# Reading a minibinder interface, one variant at a time

A tryptophan on a loop marks one end of this binding site, offering its broad ring to an approaching helix. It belongs to a protein from Gammaproteobacteria annotated as "Twin-arginine translocation pathway signal", and the sequence shown may be one domain of it. The binder is a 66-residue miniprotein that meets the site with two helices.

Target sequence: MMKKVPFQAVAPILKHFELSDDVVETVDPALSPEQLVAHLLKLEANIDLANFWAHALPMRESIWWACIGVSKRTDVLKPLEKQVLDASIAWVKSPTEPLRRQIEVLIEKLSNESASKWLGMAVFWSGAGSIAPIDNPIVMPAEFLYSKAVGGAVNTAAALPEWDGYKMFYKDVFRSAMDLANGGTGTVEG

Starting binder: SVRFEDMSPDNQDFKLPLTANTRRTEERFFALLRAVIIEQLTAMGRSEEEIQEVIAYAREMVFPGQ

In silico complex, binder last:
Amino acid sequence: MMKKVPFQAVAPILKHFELSDDVVETVDPALSPEQLVAHLLKLEANIDLANFWAHALPMRESIWWACIGVSKRTDVLKPLEKQVLDASIAWVKSPTEPLRRQIEVLIEKLSNESASKWLGMAVFWSGAGSIAPIDNPIVMPAEFLYSKAVGGAVNTAAALPEWDGYKMFYKDVFRSAMDLANGGTGTVEG
Amino acid sequence: SVRFEDMSPDNQDFKLPLTANTRRTEERFFALLRAVIIEQLTAMGRSEEEIQEVIAYAREMVFPGQ
């Protein structure tokens, strides 16, 4: 049983997102998290497995995992995208409301084709603070909203550029996710 | 829904499934945002005008340039 994913079955996790139609038909919700991970790896269902990890890991580990993933594409990040990545890393290490709101401002100019935009949205929607404008009444995000943004960040980063090296990318980030799930830092070496 | 086997780079339509997946994710984000905004601001007794203002703010973040 993974230390940070202490579930006997995946059913409680699968309530929060949808697997691909073809994959969901093959999944027994009574599987353990470890069994589902092995199953999705065997199917090479990389997008689905990334979304599973995004929802299975606790909030801070999940967003840190997205930071690890986006970091692997640093060579193709534009200056603003790198600034968002650096700010998100800083926020995970020391969460503050001013930094969360700074990240909100930074991502306004980024498109949804940017892995860094998805990462910044995960930070903004983490549940650490209001998602409404500062002068409006406080509105808190739905549970697991950050998880969908983490999945978006990792899967978008895998596609950069033109899916170059995506098999090794997924192999590396899934090793990091497993390390995080076992209480590590996700910074594992081969 | 987009089938996962269409996501291989060896498939000529590979880029199309990712684009559809991204659009579905954006739609789900906005639906979740809209729901919590309506629920929480209505419970606070806030006006419909203020609720729509916050919804428009959320829409711009998820769908910039609309």

Every structure and every shift in binding described here is computed, and none is measured. Each variant is made from, and compared with, the best design so far, called the incumbent.

## 1. E26R

What happens when E26R reverses a charge in the binder's first helix?

Prediction: The variant is predicted to bind more weakly. Binder Glu26 hydrogen-bonds to target Asn112 and rests against both it and Trp118. Arginine is longer and may fit poorly there, but the variant has no reliable modelled pose to confirm this.

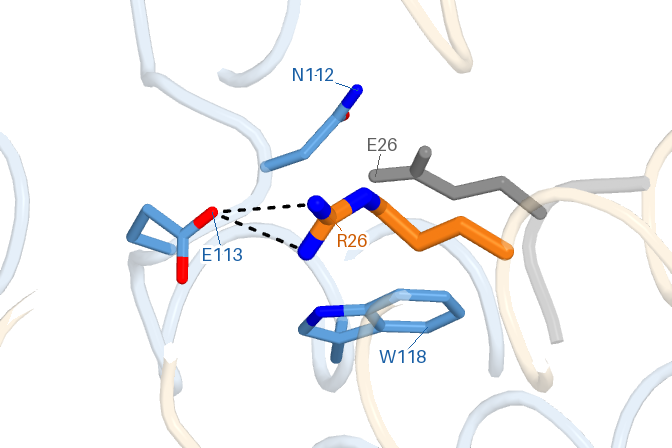
E26R near target Asn112, Glu113 and Trp118, with the old side chain gray, the new one orange and target residues blue. The close-ups each come from a single predicted structure, whose polar contacts are dashed; the text follows the consensus of the predictions, so the two can differ.

## 2. E26D

How does E26D fare, keeping the charge on a shorter side chain?

Prediction: Predicted affinity decreases. In this starting background, aspartate may fall short of target Asn112 and Trp118, which glutamate reaches. That is an inference, since the variant cannot be placed with confidence.

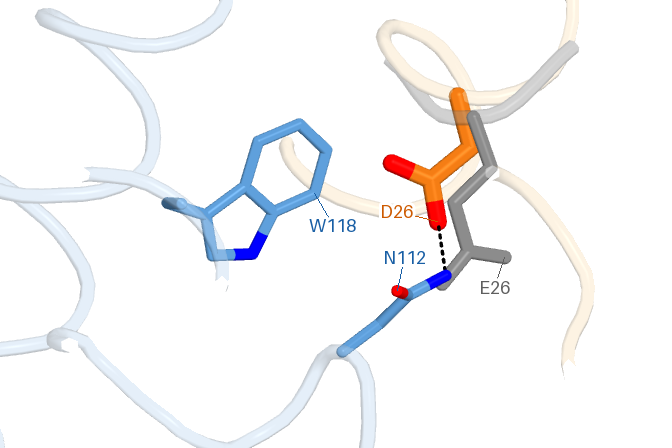
E26D beside target Asn112 and Trp118.

## 3. K15M and E26D

What if K15M, earlier in the same helix, accompanies E26D?

Prediction: The pair is expected to hurt. Methionine cannot keep the salt bridge from binder Lys15 to target Glu162, and the side chain facing target Asn112 is again shortened. No dependable pose emerges, and K15M's own effect is unknown.

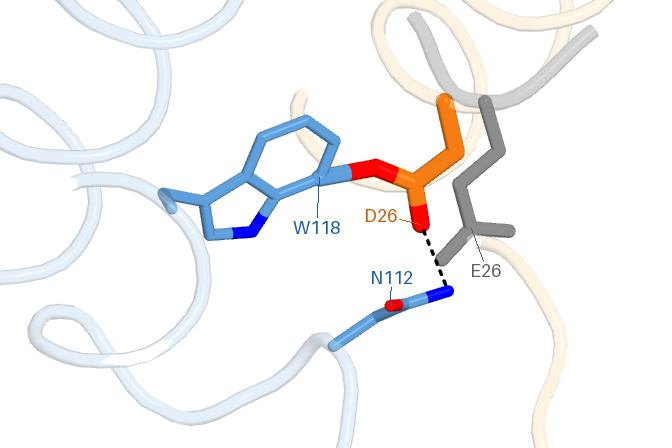
The E26D change of this pair, with target Asn112 and Trp118.

## 4. Y57I

In the second helix, what does Y57I do by trading a ring for a branched side chain?

Prediction: The change is computed to be unfavorable, so the start remains the incumbent. Binder Tyr57 hydrogen-bonds to target Glu104 and lies against Ala132 and Pro133. Isoleucine has neither the hydroxyl nor the flat ring, a plausible cost, although its own placement is uncertain.

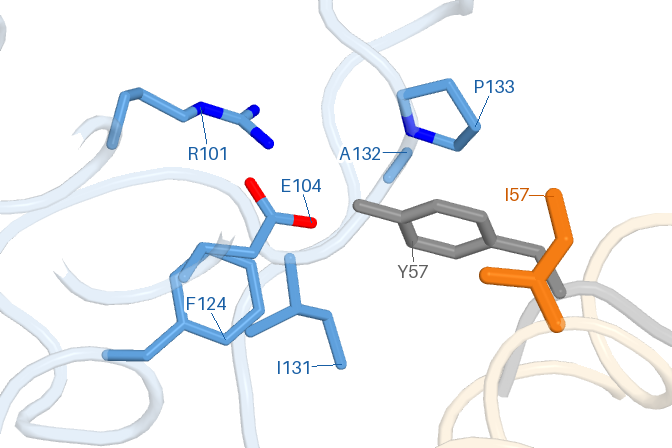
Y57I among target Glu104, Phe124, Ala132 and Pro133.

## 5. L18F and V36A

What comes of enlarging one first-helix side chain with L18F while trimming another with V36A?

Prediction: This variant is predicted to bind more tightly and becomes the incumbent. Binder Leu18 leans on target Trp163, the loop tryptophan, whereas Phe18 reaches Ile47, Asn155, Thr156 and Ala159. Binder Val36 sits against target Ala142, while Ala36 only grazes Val139, Met140 and Ala142. The larger ring may fill its patch better, but neither change is tested alone, and both carry forward.

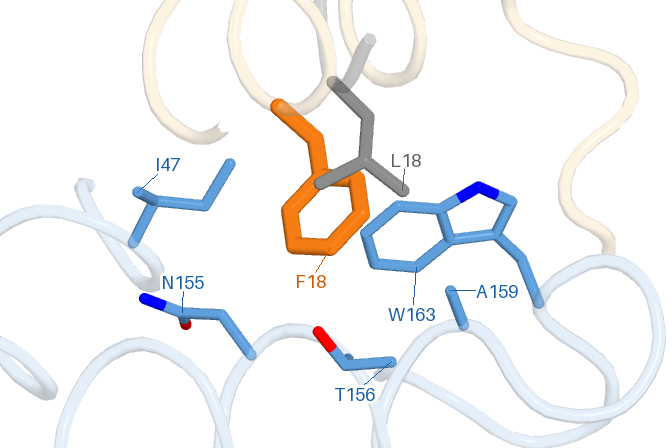
L18F with target Ile47, Asn155, Thr156, Ala159 and Trp163.

## 6. L41F

How does the same leucine-to-phenylalanine swap play out as L41F, late in the first helix?

Prediction: Predicted affinity decreases sharply. Binder Leu41 nestles against Pro137 and Val139 in a target loop. A rigid ring may be too bulky for that spot, though there is no trustworthy pose to show a clash.

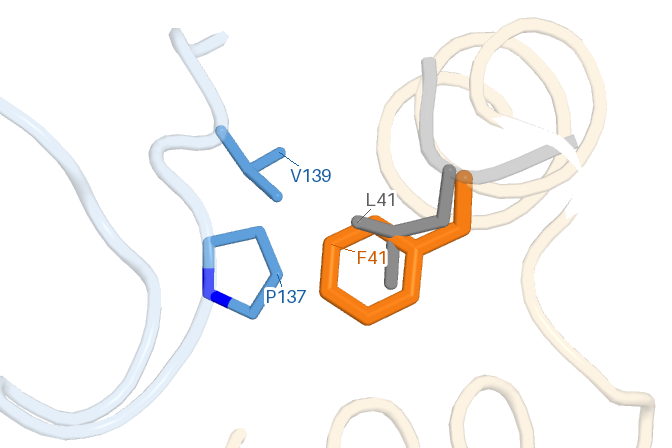
L41F next to target Pro137 and Val139.

## 7. Q40E

One position earlier, what follows when Q40E turns an amide into an acid?

Prediction: The variant is predicted to bind far more weakly. Binder Gln40 touches target Val139 and hydrogen-bonds to the backbone of Met140. Glutamate has a similar shape but cannot donate a hydrogen bond, and its charge is costly to bury. Either could matter, as its position is unresolved.

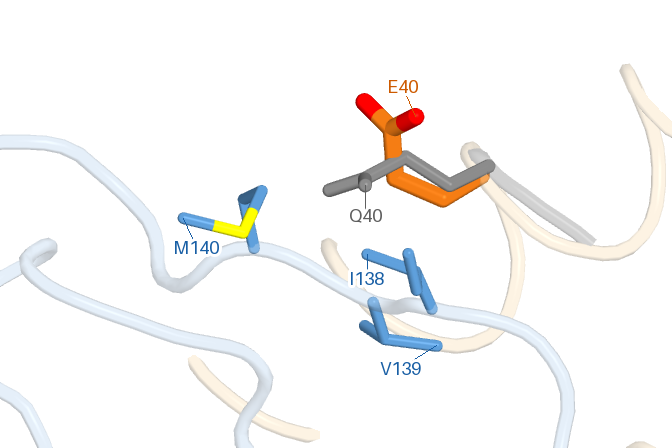
Q40E alongside target Ile138, Val139 and Met140.

## 8. Q40M

And what of Q40M, which puts an uncharged, nonpolar side chain there?

Prediction: This is computed to be strongly unfavorable, and Gln40 stays. The variant lacks a convincing pose, but methionine, like glutamate, has no side-chain donor. Together the two results suggest that the amide's hydrogen bond to the target Met140 backbone is important.

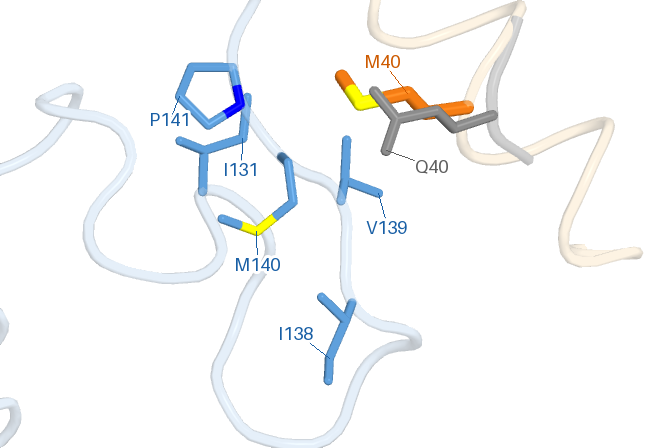
Q40M laid onto the incumbent's pose, near target Ile131, Val139, Met140 and Pro141.

## 9. P17R

What is the effect of P17R, which replaces a proline within the first helix?

Prediction: Predicted affinity increases greatly, making this the new incumbent. Binder Pro17 has no lasting target contact, while Arg17 forms a salt bridge with target Asp22. Binder Asp10 also gains a backbone hydrogen bond to target Tyr166, plus packing and a salt bridge with Lys167. Some packing is lost, between binder Phe18, Glu26 and Met61 and target Ile47, Asn112 and Glu104, respectively.

Proline lacks the backbone NH that a helix uses for hydrogen bonding, so its removal may let this stretch settle against the target, quite apart from what arginine adds.

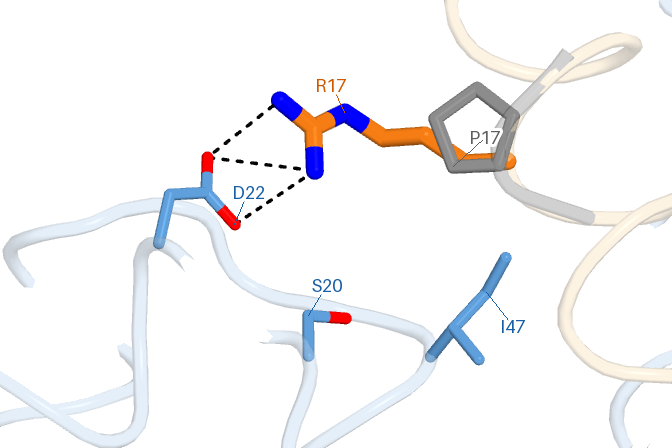
P17R with target Ser20, Asp22 and Ile47.

## 10. R28A

What happens when R28A cuts a first-helix arginine back to a methyl group?

Prediction: Predicted binding is about the same, and the incumbent stays. Binder Arg28 touches target Glu18 and Lys148, forming a salt bridge with the former. Ala28 keeps only the Lys148 contact. The bridge seems to add little, as is common when water competes for both charges.

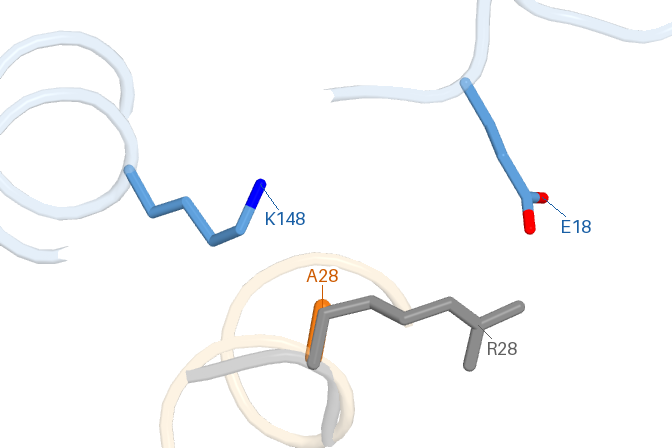
R28A beside target Glu18 and Lys148.

## 11. R17Q and F29Y

How does the first helix respond to R17Q combined with F29Y?

Prediction: The pair is computed to be neutral and is not kept. Binder Gln17 gives up the bridge to target Asp22 and just brushes Ile47. Binder Tyr29 retains phenylalanine's contacts with target Met121, Trp125, Leu145 and Ala149, adding a hydrogen bond to the Met121 backbone. Among shifts elsewhere, binder Ile37 meets target Ile131, and binder Asn11 loses its bond to target Tyr166. The changes may offset each other, or position 17 may mainly need to be free of proline.

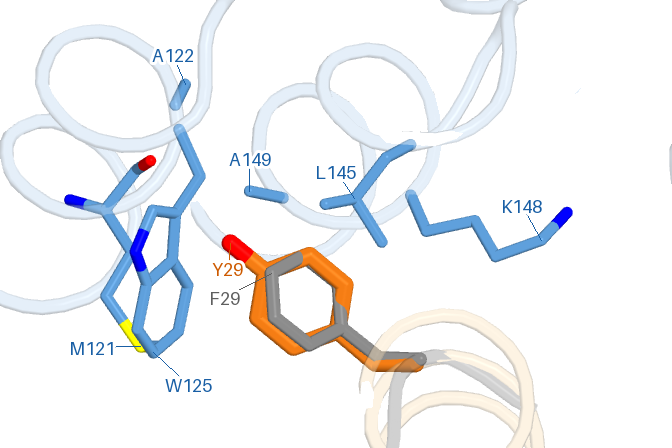
F29Y among target Met121, Trp125, Leu145 and Ala149.

## 12. L32H

What does L32H do by placing a polar ring in the first helix?

Prediction: No real difference in binding is expected, so Leu32 remains. That leucine lies against target Ala142, Leu145 and Lys148, which histidine only skims, while binder Met61 gains contact with target Phe124. Close packing at position 32 appears dispensable.

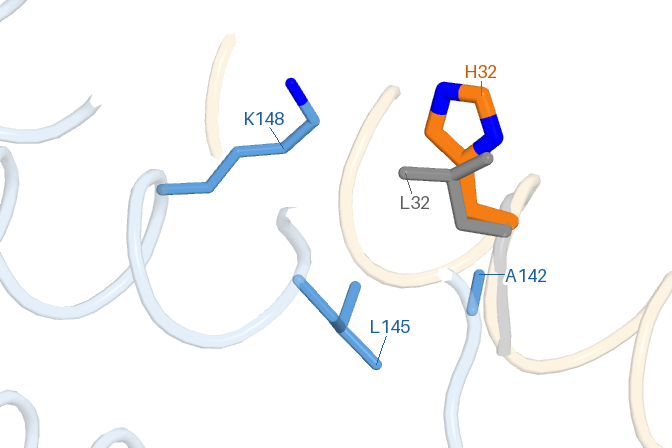
L32H near target Ala142, Leu145 and Lys148.

## 13. N11D and R34K

Where do two conservative first-helix changes, N11D and R34K, leave the design?

Prediction: Predicted affinity holds steady, and neither is adopted. Binder Asp11 keeps asparagine's hydrogen bond to target Tyr166 and also presses against that residue. Position 34 has no persistent target contact either way. Binder Glu50 gains a hydrogen bond to target Asn136, while binder Phe14 loses touch with target Ala158.

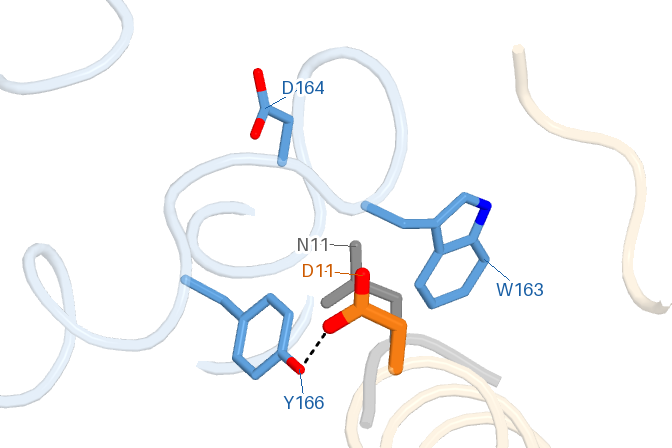
N11D with target Trp163, Asp164 and Tyr166.

## 14. F29M

What if F29M exchanges a first-helix ring for a flexible side chain?

Prediction: The change is expected to help, and the variant becomes the incumbent. Like Phe29, binder Met29 contacts target Trp125, Leu145 and Ala149, but it trades Met121 for Trp118 and Lys148. Binder Thr22 and Ile37 gain packing with target Trp118 and Ile131, respectively, and binder Glu50 hydrogen-bonds to target Asn136, while binder Met61 leaves target Ile107. Methionine may mold to this largely nonpolar pocket better than either aromatic ring.

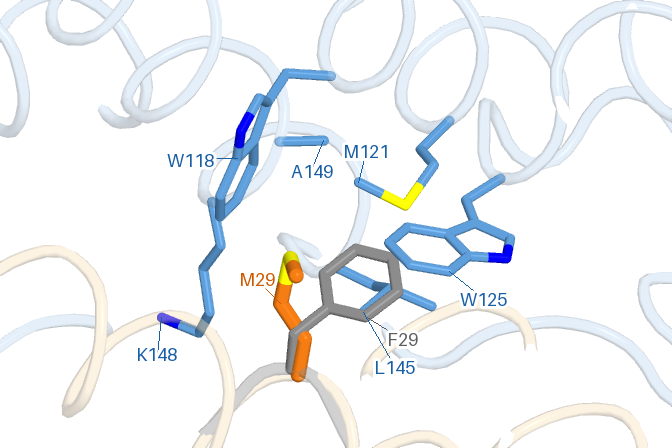
F29M surrounded by target Trp118, Met121, Trp125, Leu145, Lys148 and Ala149.

## 15. D10S and E26D

How does E26D fare in this incumbent, paired with D10S early in the first helix?

Prediction: The variant is predicted to bind about equally well and is set aside. Binder Ser10 keeps the backbone bond to target Tyr166 and replaces the Lys167 salt bridge with hydrogen bonds to both residues. Binder Asp26 scarcely reaches target Asn112 and Trp118. The contacts do not settle why E26D is tolerated here and not in the start: serine may compensate, or the interface may now depend less on position 26.

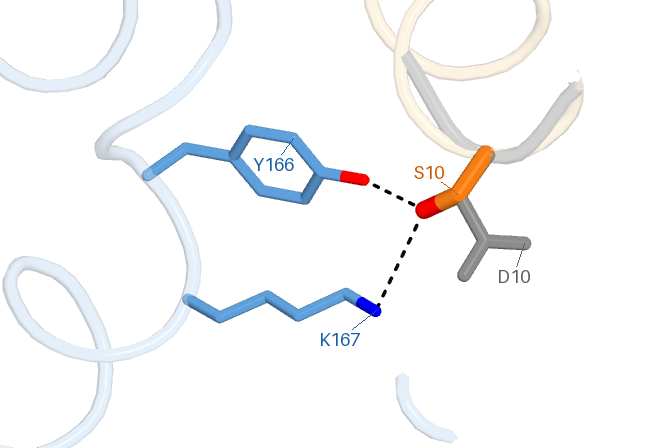
D10S beside target Tyr166 and Lys167.

## 16. E26Q and E50I

What results when E26Q and E50I remove a negative charge from each helix?

Prediction: Computed binding is essentially unchanged, and the incumbent stands. Binder Gln26 still rests on target Trp118, and binder Ile50 on target Pro137, but the hydrogen bonds to Asn112 and Asn136 disappear. Binder Tyr57 gains a hydrogen bond to target Glu108, while binder Met61 exchanges target Lys117, Phe124 and Trp125 for Ile107. Neither glutamate seems essential in this setting.

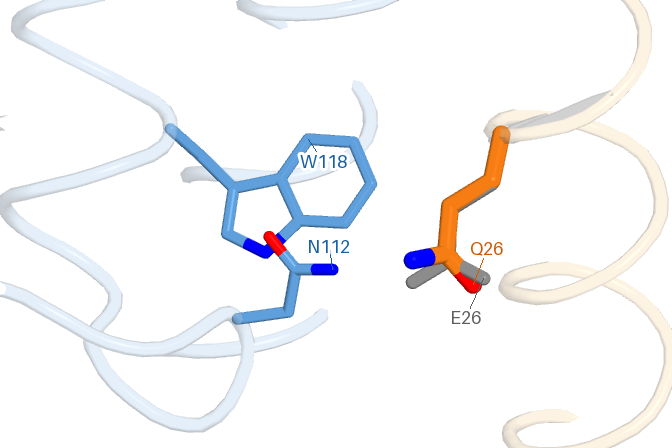
E26Q next to target Asn112 and Trp118.

## 17. D10S and R24V

What does D10S do in company with R24V, midway along the first helix?

Prediction: The pair is expected neither to help nor to hurt, and is not carried forward. Binder Ser10 again hydrogen-bonds to target Tyr166 and Lys167. Binder Arg24 touches target Glu18, bonds to the Leu19 backbone and forms a salt bridge with Asp21, whereas Val24 merely grazes Glu18. Binder Asn11 also loses its bond to target Tyr166. The contacts alone do not explain why these losses cost so little.

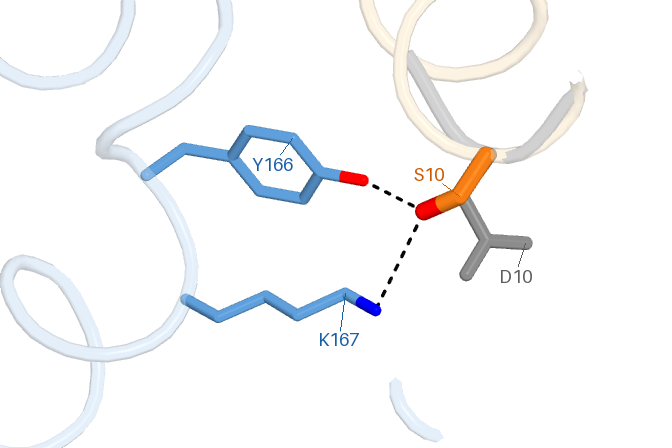
The D10S change of this pair, with target Tyr166 and Lys167.

## The resulting design

The best design is variant 14, which carries P17R, L18F, F29M and V36A. It is predicted to bind far more tightly than the start, and its interface is modelled with confidence.

Final binder: SVRFEDMSPDNQDFKLRFTANTRRTEERMFALLRAAIIEQLTAMGRSEEEIQEVIAYAREMVFPGQ

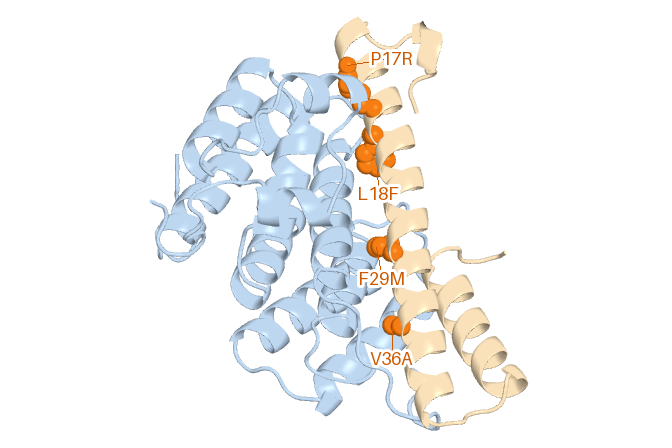
The whole final complex, with the target pale blue, the binder pale orange and side chains that differ from the start as orange spheres.

## What this target wants

The predictions most clearly favor glutamine at binder position 40, bonded to the target's Met140 backbone, and leucine at 41, against target Pro137 and Val139. They also prefer a helix-compatible residue at 17, flexible methionine at 29 beside target Trp118 and Trp125, and tyrosine over isoleucine at 57 near target Glu104. Phenylalanine at 18, facing target Asn155 through Trp163, is favored jointly with alanine at 36.

Glutamate is the safest choice at binder position 26, although aspartate and glutamine are tolerated in later paired variants. Positions 28 and 32 are forgiving, as are 10, 11, 24, 34 and 50 in the combinations tried, so a modelled salt bridge is no guarantee of importance. The predictions argue against proline at 17, arginine at 26, glutamate or methionine at 40, and a bulky phenylalanine at 41.